The target is the UPF0250 protein COA42_05480 from Gammaproteobacteria.

Target sequence: MSEQTPPKIEFPCPDYLIKSMGVATDDYKQAVLAVMDKHAPGYDLDKVTVKPSRNGRFISVTVFIVATGLPQLQAIFDDLKKHPSTKMVL

Starting nanobody, numbered sequentially along the chain: EVQLVESGGGLVQAGGSLRLSCAASGFPLIPNLVYWYRQAPGKEREWVAAITRLGFTEYADSVKGRFTISRDNSKNTVYLQMNSLKPEDTAVYYCNVEEYSSDGKAEEYWGQGTQVTVSS

This is the structural model for those sequences.
């Protein structure tokens, strides 16, 4: 393998990971999934994971989507970040 | 074999700067989430910064404006530039990577850490 830079993200990008961390309530998981339903319908529900933070005050919701471009990703991040329970989006 | 190696730690006076490096071998960093954590003596390990596949960055409030996470894809390395250091930044700093396989499962890797000591 040559010492090359890793490939750029090409769109559409299947299995693009989004991780959203927020207040540890069942409502928060549903809020994250509603954003995905709006902007990335058809994401794989079997790949959704929820992990609590060490102290239990936050949960991390991880979703894999087909990313269609930067405008879609920006819309997802904006909607997640404006939710009052969101702490961080990656 | 997958390996993470942190470097760049040391002793520095308050107000000074250090740049930490996290070099990965055995896998490319770009498709993964990369984090810096730190652990001060007697305290719980805390998150410091993260960088995503597209280069988006997030920071803990305690370091925002002073620390910058970045990467150099040609060297398969992630950096943490730490400016305006304070004694409360004294800690062992850890690189943490979440590597995702094609089936969506995640593996978590940690480096052994690098000591940063900020004297007043």
């Amino acid at each position: 393998m040559s010492e090359q830079t890793p490939p750029k993200i090409e769109f559409p990008c299947p299995d693009y990971l989004i991780k959203s961390m927020g207040v540890a309530t069942d409502d928060y998981k549903q809020a994250v999934l509603a954003v995905m339903d709006k902007h990335a319908p058809g994401y794989d529900l079997d790949k959704v994971t929820v992990k609590p933070s060490r102290n239990g005050r936050f949960i991390s919701v991880t979703v894999f989507i087909v990313a269609t471009g930067l405008p879609q990703l920006q819309a997802i991040f904006d909607d997640l970040k404006k939710h009052p329970s969101t702490k961080m989006v990656l | 074999e997958v390996q993470l190696v942190e470097s760049g730690g040391g002793l520095v006076q308050a107000g000074g700067s250090l740049r930490l490096s996290c070099a990965a071998s055995g896998f490319p960093l770009i498709p993964n989430l990369v984090y810096w954590y730190r652990q001060a003596p007697g305290k719980e390990r805390e998150w410091v910064a993260a960088i995503t596949r597209l280069g988006f960055t997030e920071y803990a409030d305690s370091v925002k404006g002073r620390f910058t996470i970045s990467r150099d894809n040609s060297k398969n390395t992630v950096y943490l530039q730490m400016n305006s250091l304070k004694p409360e930044d004294t800690a062992v700093y850890y690189c943490n990577v979440e590597e995702y396989s094609s089936d969506g499962k995640a593996e978590e890797y940690w480096g052994q850490g690098t000591q940063v000591t900020v004297s007043s």

Every structure and binding outcome here was computed, and none was measured in an experiment.

In the first round, mutating E to V at position 58 of the nanobody's CDR2 weakened the predicted complex. E58 had formed a salt bridge with the target's helical K81 and lain against its strand residues M88 and L90. The variant could not be placed with confidence, but valine's inability to pair with a lysine may have mattered. The starting design remained the baseline.

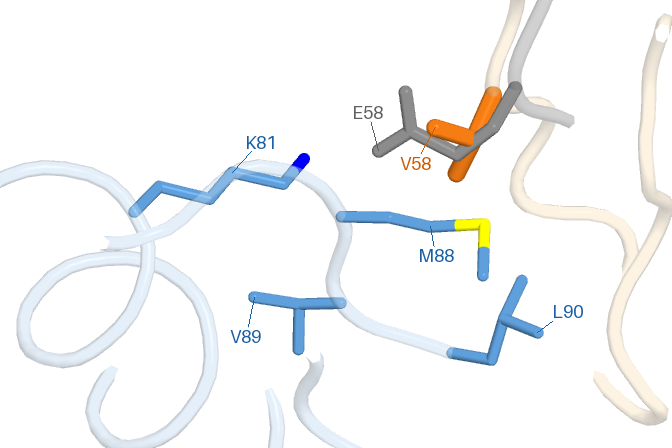
E to V at position 58, with the old side chain gray, the new one orange, and target residues K81, M88, V89 and L90 blue. Here and below, any dashes link polar atoms that lie close in one sampled model; the text follows the consensus of the predictions, so the two can differ.

The second round combined G to L at position 55 with E to D at position 58, for a predicted loss of affinity. G55 had made no lasting target contact, and the variant had no reliable pose. Aspartate kept the charge, while leucine may have restricted a loop that needed glycine's flexibility, though the effects could not be separated. Neither mutation was kept.

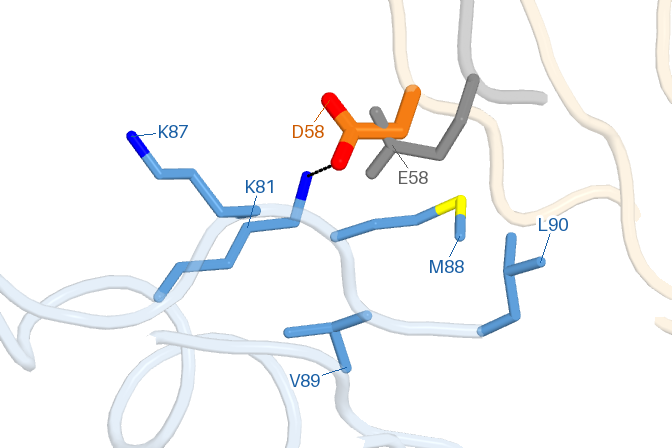
E to D at position 58, near target residues K81, M88, V89 and L90.

Against the baseline, P to A at position 28 likely tied on binding. Neither side chain at this CDR1 site held on to the target. A salt bridge from framework E44 to the target's R54 disappeared at no evident cost, and the baseline stood.

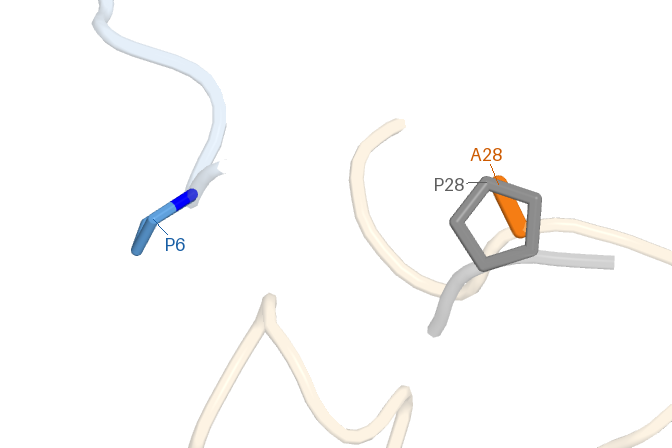
P to A at position 28, shown with the target's P6.

When T to F at position 52 was introduced, the modelled complex was much weaker. T52, in CDR2, had rested against the target's L90. No dependable pose emerged, but a phenyl ring was plausibly too large for the space beside that leucine. Threonine stayed.

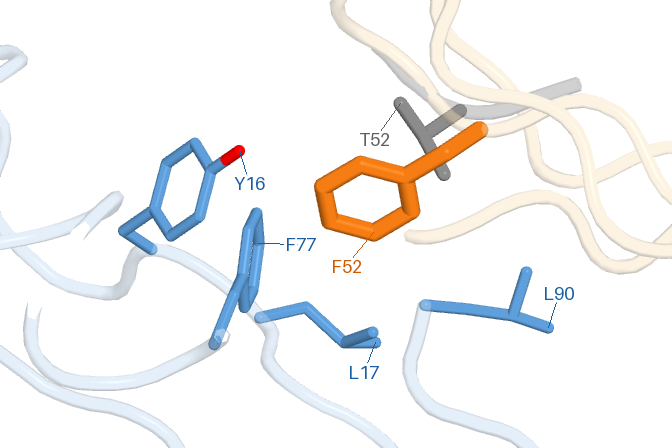
T to F at position 52, among target residues Y16, L17, F77 and L90.

Pairing L to A at position 33 with G to L at position 104 brought a large predicted loss, and both were discarded. L33 in CDR1 had spanned the target's L17 and L90, whereas G104 in CDR3 had only grazed its K47 and F64. Alanine may have left a hydrophobic gap, but with paired mutations and an uncertain pose, the cause stayed open.

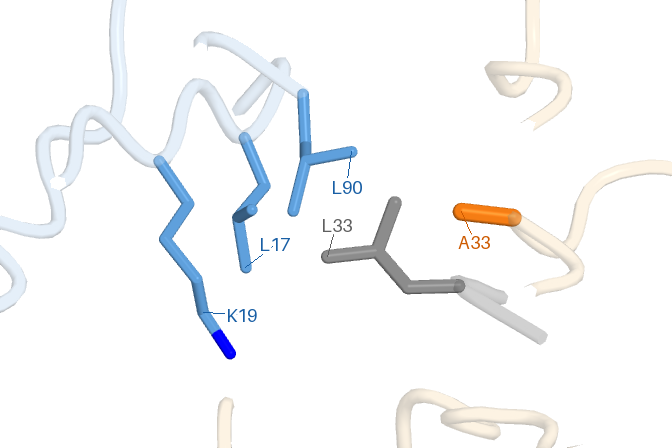
L to A at position 33, beside target residues L17, K19 and L90.

Together, T to N at position 52 and E to D at position 58 likely beat the baseline on binding. N52 preserved the contact with the target's L90. D58 gave up L90 but kept M88 and the K81 salt bridge, and added a hydrogen bond to the target's V89 backbone. The nanobody's Y35 also reached M88, while its E44 salt bridge was lost. The shorter acid may have suited the strand's backbone, although neither mutation could be credited alone. Its presence here also cast suspicion on L55 in the second round. This double mutant became the baseline.

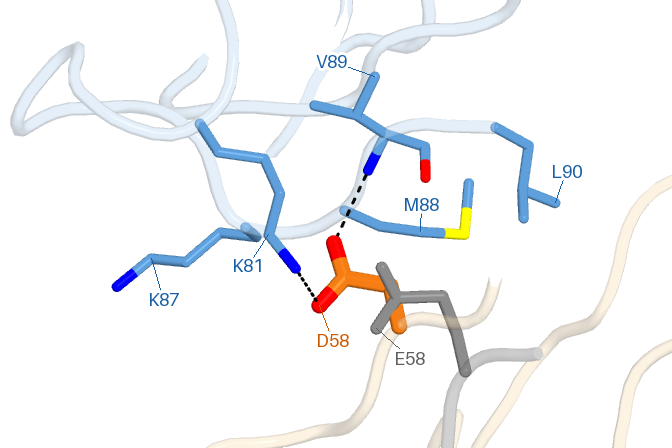
E to D at position 58, with target residues K81, K87, M88, V89 and L90.

With N to W at position 52 and Y to F at position 100, the predicted complex was far weaker. N52 had touched the target's L90, and Y100 in CDR3 had covered its L17, T62 and F64. The new pose was unreliable. Crowding by tryptophan would fit the earlier phenylalanine result at 52, though removing the tyrosine hydroxyl could also have contributed. Neither was retained.

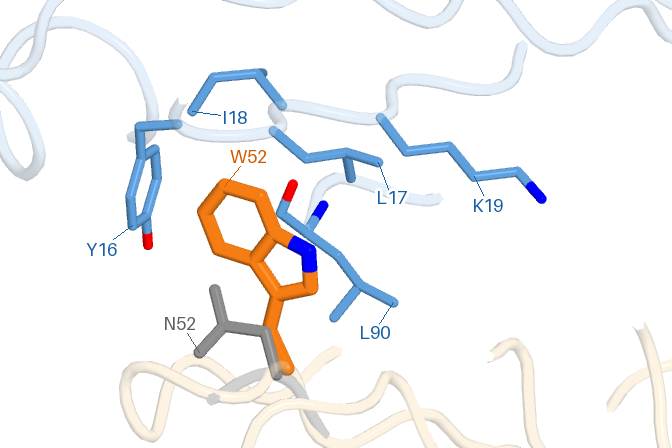
N to W at position 52, laid onto the earlier design's pose near target residues Y16, L17, K19 and L90.

The mutation Y to I at position 100 produced a large gain in predicted affinity. Isoleucine kept the target's L17 and T62 but let go of F64. Across the interface, the nanobody's F56 gained the target's Q74, its T57 backbone hydrogen-bonded to K81, and D58 packed against that lysine, while R53 left the target's Y16. A compact aliphatic side chain perhaps fitted the sheet better and let CDR2 settle against the helix. I100 joined N52 and D58 in the baseline.

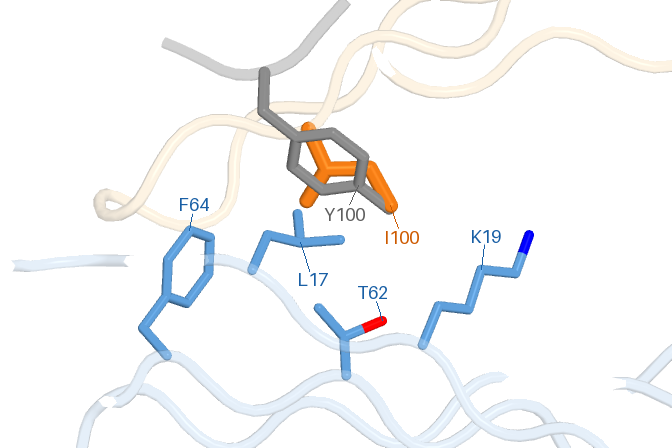
Y to I at position 100, facing target residues L17, K19, T62 and F64.

Relative to this baseline, L to I at position 33 plus N to L at position 52 likely lost heavily on binding. Both original residues had touched the target's L90, with L33 also reaching L17. The variant's placement was uncertain. Altered branching at 33 or extra hydrophobic bulk at 52 could have upset their shared packing, and both were dropped.

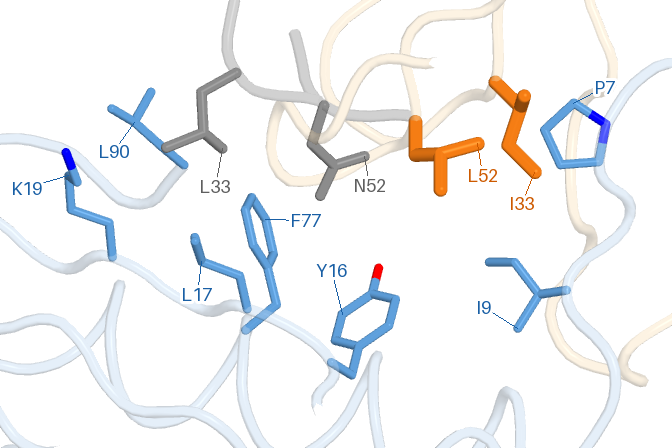
N to L at position 52 and L to I at position 33, with target residues including Y16, L17, F77 and L90.

Introducing N to P at position 32 weakened the modelled complex. N32 had merely brushed the target's L17, and proline made no persistent contact. That small change hardly explained the result, though proline may have constrained the backbone next to L33. Asparagine stayed.

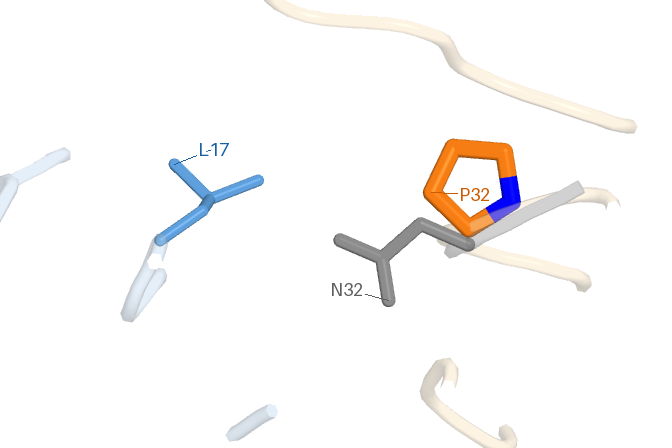
N to P at position 32, near the target's L17.

The variant with P to T at position 28 and D to M at position 58 showed a steep predicted loss. Position 28 remained clear of the target. Methionine lay against the target's F77, K81 and M88, but the hydrogen bonds from D58 to V89 and from T57 to K81 vanished. The nanobody's L54 gained the target's L70 and L73, yet the added hydrophobic packing apparently could not replace those polar contacts. Position 58 was the likelier cause, and the baseline held.

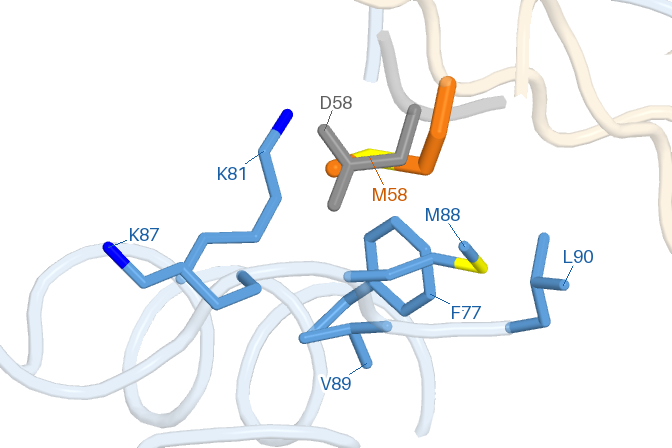
D to M at position 58, among target residues F77, K81, M88, V89 and L90.

S to F at position 102 likely bound far less well than the baseline. This CDR3 serine had sat against the target's K47 and F64. Phenylalanine kept F64 but traded K47 for D15, a charged neighbor poorly suited to a nonpolar ring, and the nanobody's F56 lost the target's Q74. The extra bulk may have nudged the whole binder. Serine was retained.

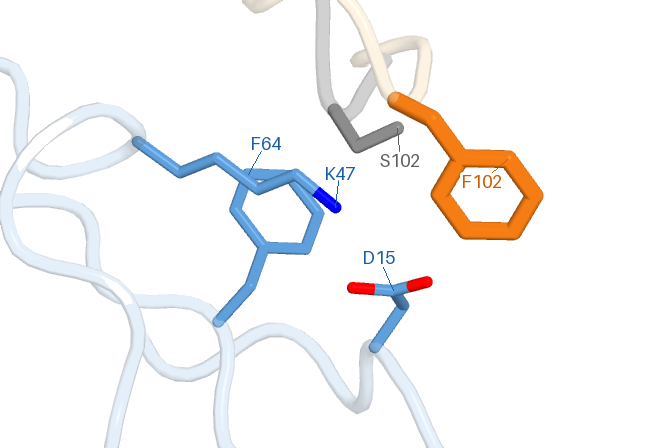
S to F at position 102, with target residues D15, K47 and F64.

When T to L at position 57 and S to N at position 102 were combined, the predicted complex was much weaker. L57 only skimmed the target's F77 and L90, and its backbone no longer bonded to K81. N102 scarcely reached the target's K47 and F64. The nanobody's D58 regained a salt bridge with K81, but F56 lost Q74. Either enlargement could have loosened the fit, and neither was carried forward.

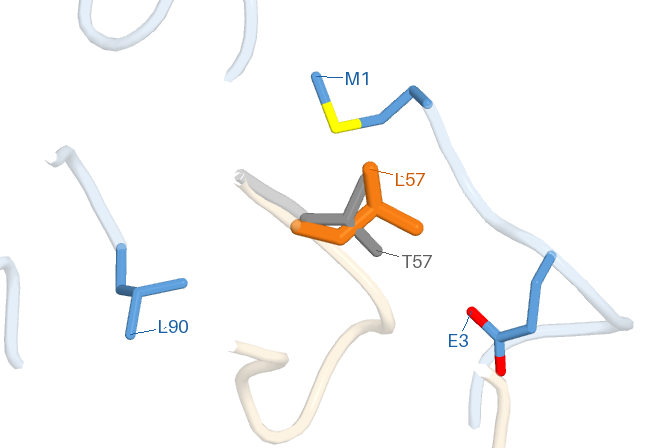
T to L at position 57, shown with target residues M1, E3 and L90.

I to L at position 51 with L to K at position 54 lowered predicted affinity. Position 51 made only glancing contact with the target's L90 either way. Lysine at 54 kept the target's I9 and Y16 but lost P7, and its charge may have suited this hydrophobic patch poorly. The pose also shifted, separating the nanobody's L33 from L90 and breaking T57's bond to K81. The baseline was unchanged.

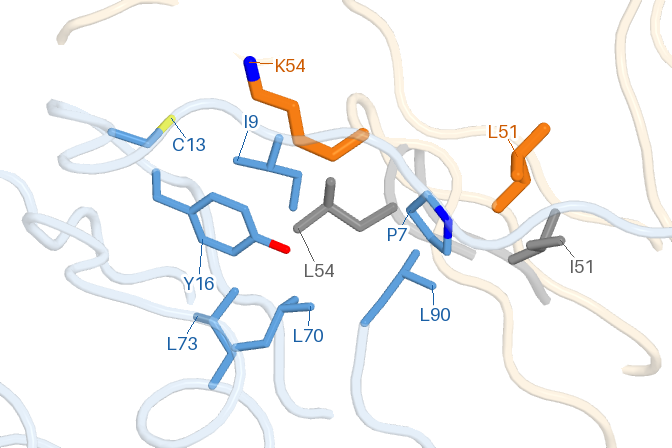
L to K at position 54 and I to L at position 51, with target residues including P7, I9, Y16 and L90.

Compared with the baseline, Y to L at position 35 likely lost by a wide margin. Y35 had hydrogen-bonded to the target's K19 while packing against M88 and L90. Leucine, shorter and lacking a hydroxyl, sustained none of these contacts, and the nanobody's F56 slipped off the target's L73 and Q74. Tyrosine probably supplied both reach and polarity, and it stayed.

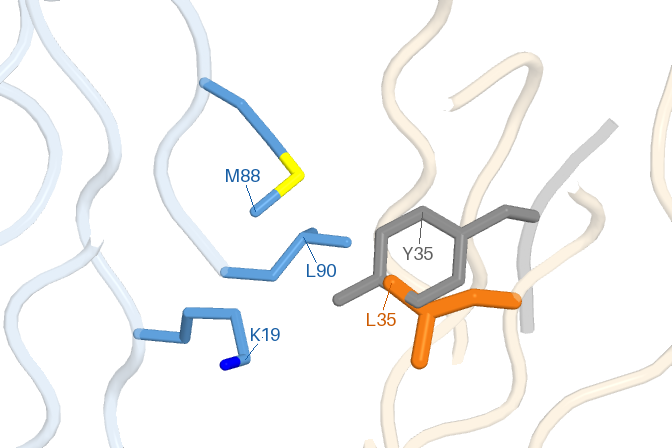
Y to L at position 35, opposite target residues K19, M88 and L90.

With L to M at position 33, the computed complex was far weaker. Methionine still touched the target's L17 and L90 and added K19, but the nanobody's F56, D58 and S102 lost their packing against Q74, K81 and K47, respectively. Together with the paired alanine and isoleucine results, this suggested that leucine's shape mattered beyond its hydrophobicity. L33 was kept.

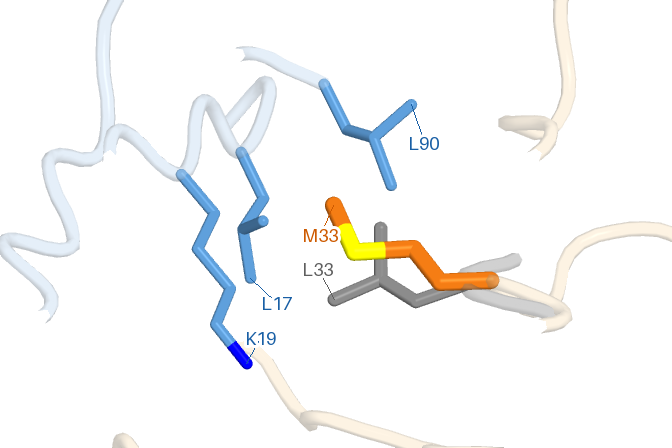
L to M at position 33, beside target residues L17, K19 and L90.

The mutation L to W at position 54 left predicted affinity about level. Tryptophan kept the target's P7, I9 and Y16 and added K8, while the nanobody's E44 gained polar contacts with the target's N55 and R57. However, its L33 left L17 and L90, and Y35 lost its bond to K19. Gains at the edge may have offset losses in the center, and the baseline stood.

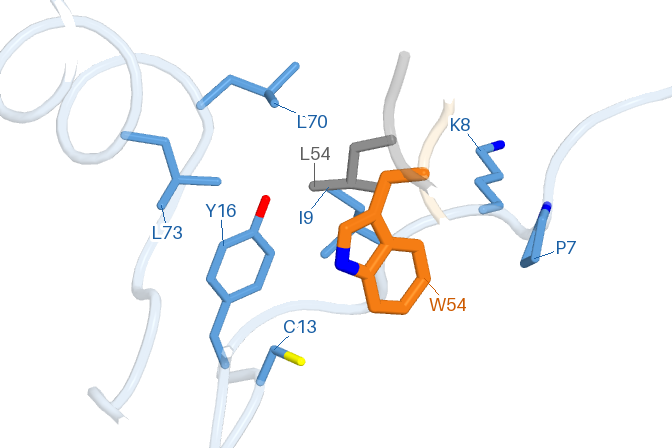
L to W at position 54, with target residues including P7, K8, I9 and Y16.

The best design overall carried T to N at position 52, E to D at position 58 and Y to I at position 100. It had a confidently modelled interface and was predicted to bind far better than the start.

Final sequence: EVQLVESGGGLVQAGGSLRLSCAASGFPLIPNLVYWYRQAPGKEREWVAAINRLGFTDYADSVKGRFTISRDNSKNTVYLQMNSLKPEDTAVYYCNVEEISSDGKAEEYWGQGTQVTVSS

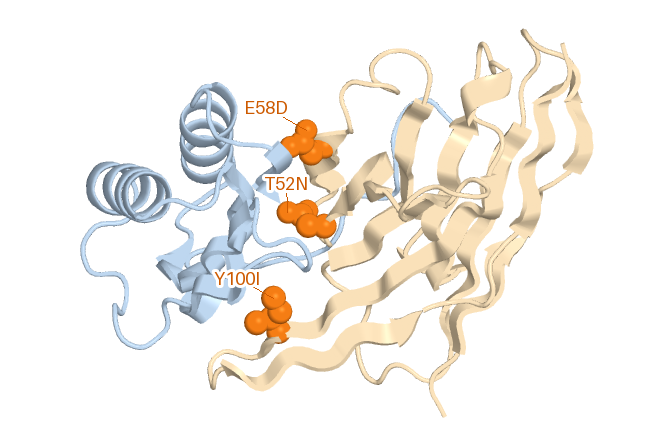
The whole final complex, with the target pale blue, the nanobody pale orange, and side chains that differ from the start as orange spheres.

The predictions favored close coverage of the target's strand residues L17, M88 and L90, supported by the nanobody's W47 and A50. They preferred leucine at 33, a small polar residue at 52 and compact isoleucine at 100. The target's K19 was met by Y35's hydroxyl and E98's charge. Along the target's helix, F56 covered L70, L73, Q74 and F77 and the T57 backbone bonded to K81, while a short acid at 58 reached the V89 backbone nearby. Position 54 suited a hydrophobic residue facing the target's P7, I9 and Y16, and 102 suited a small serine beside its K47 and F64. The predictions disfavored bulk at 52 or 102, nonpolar replacements at 58, proline at 32, and giving up L33 or Y35.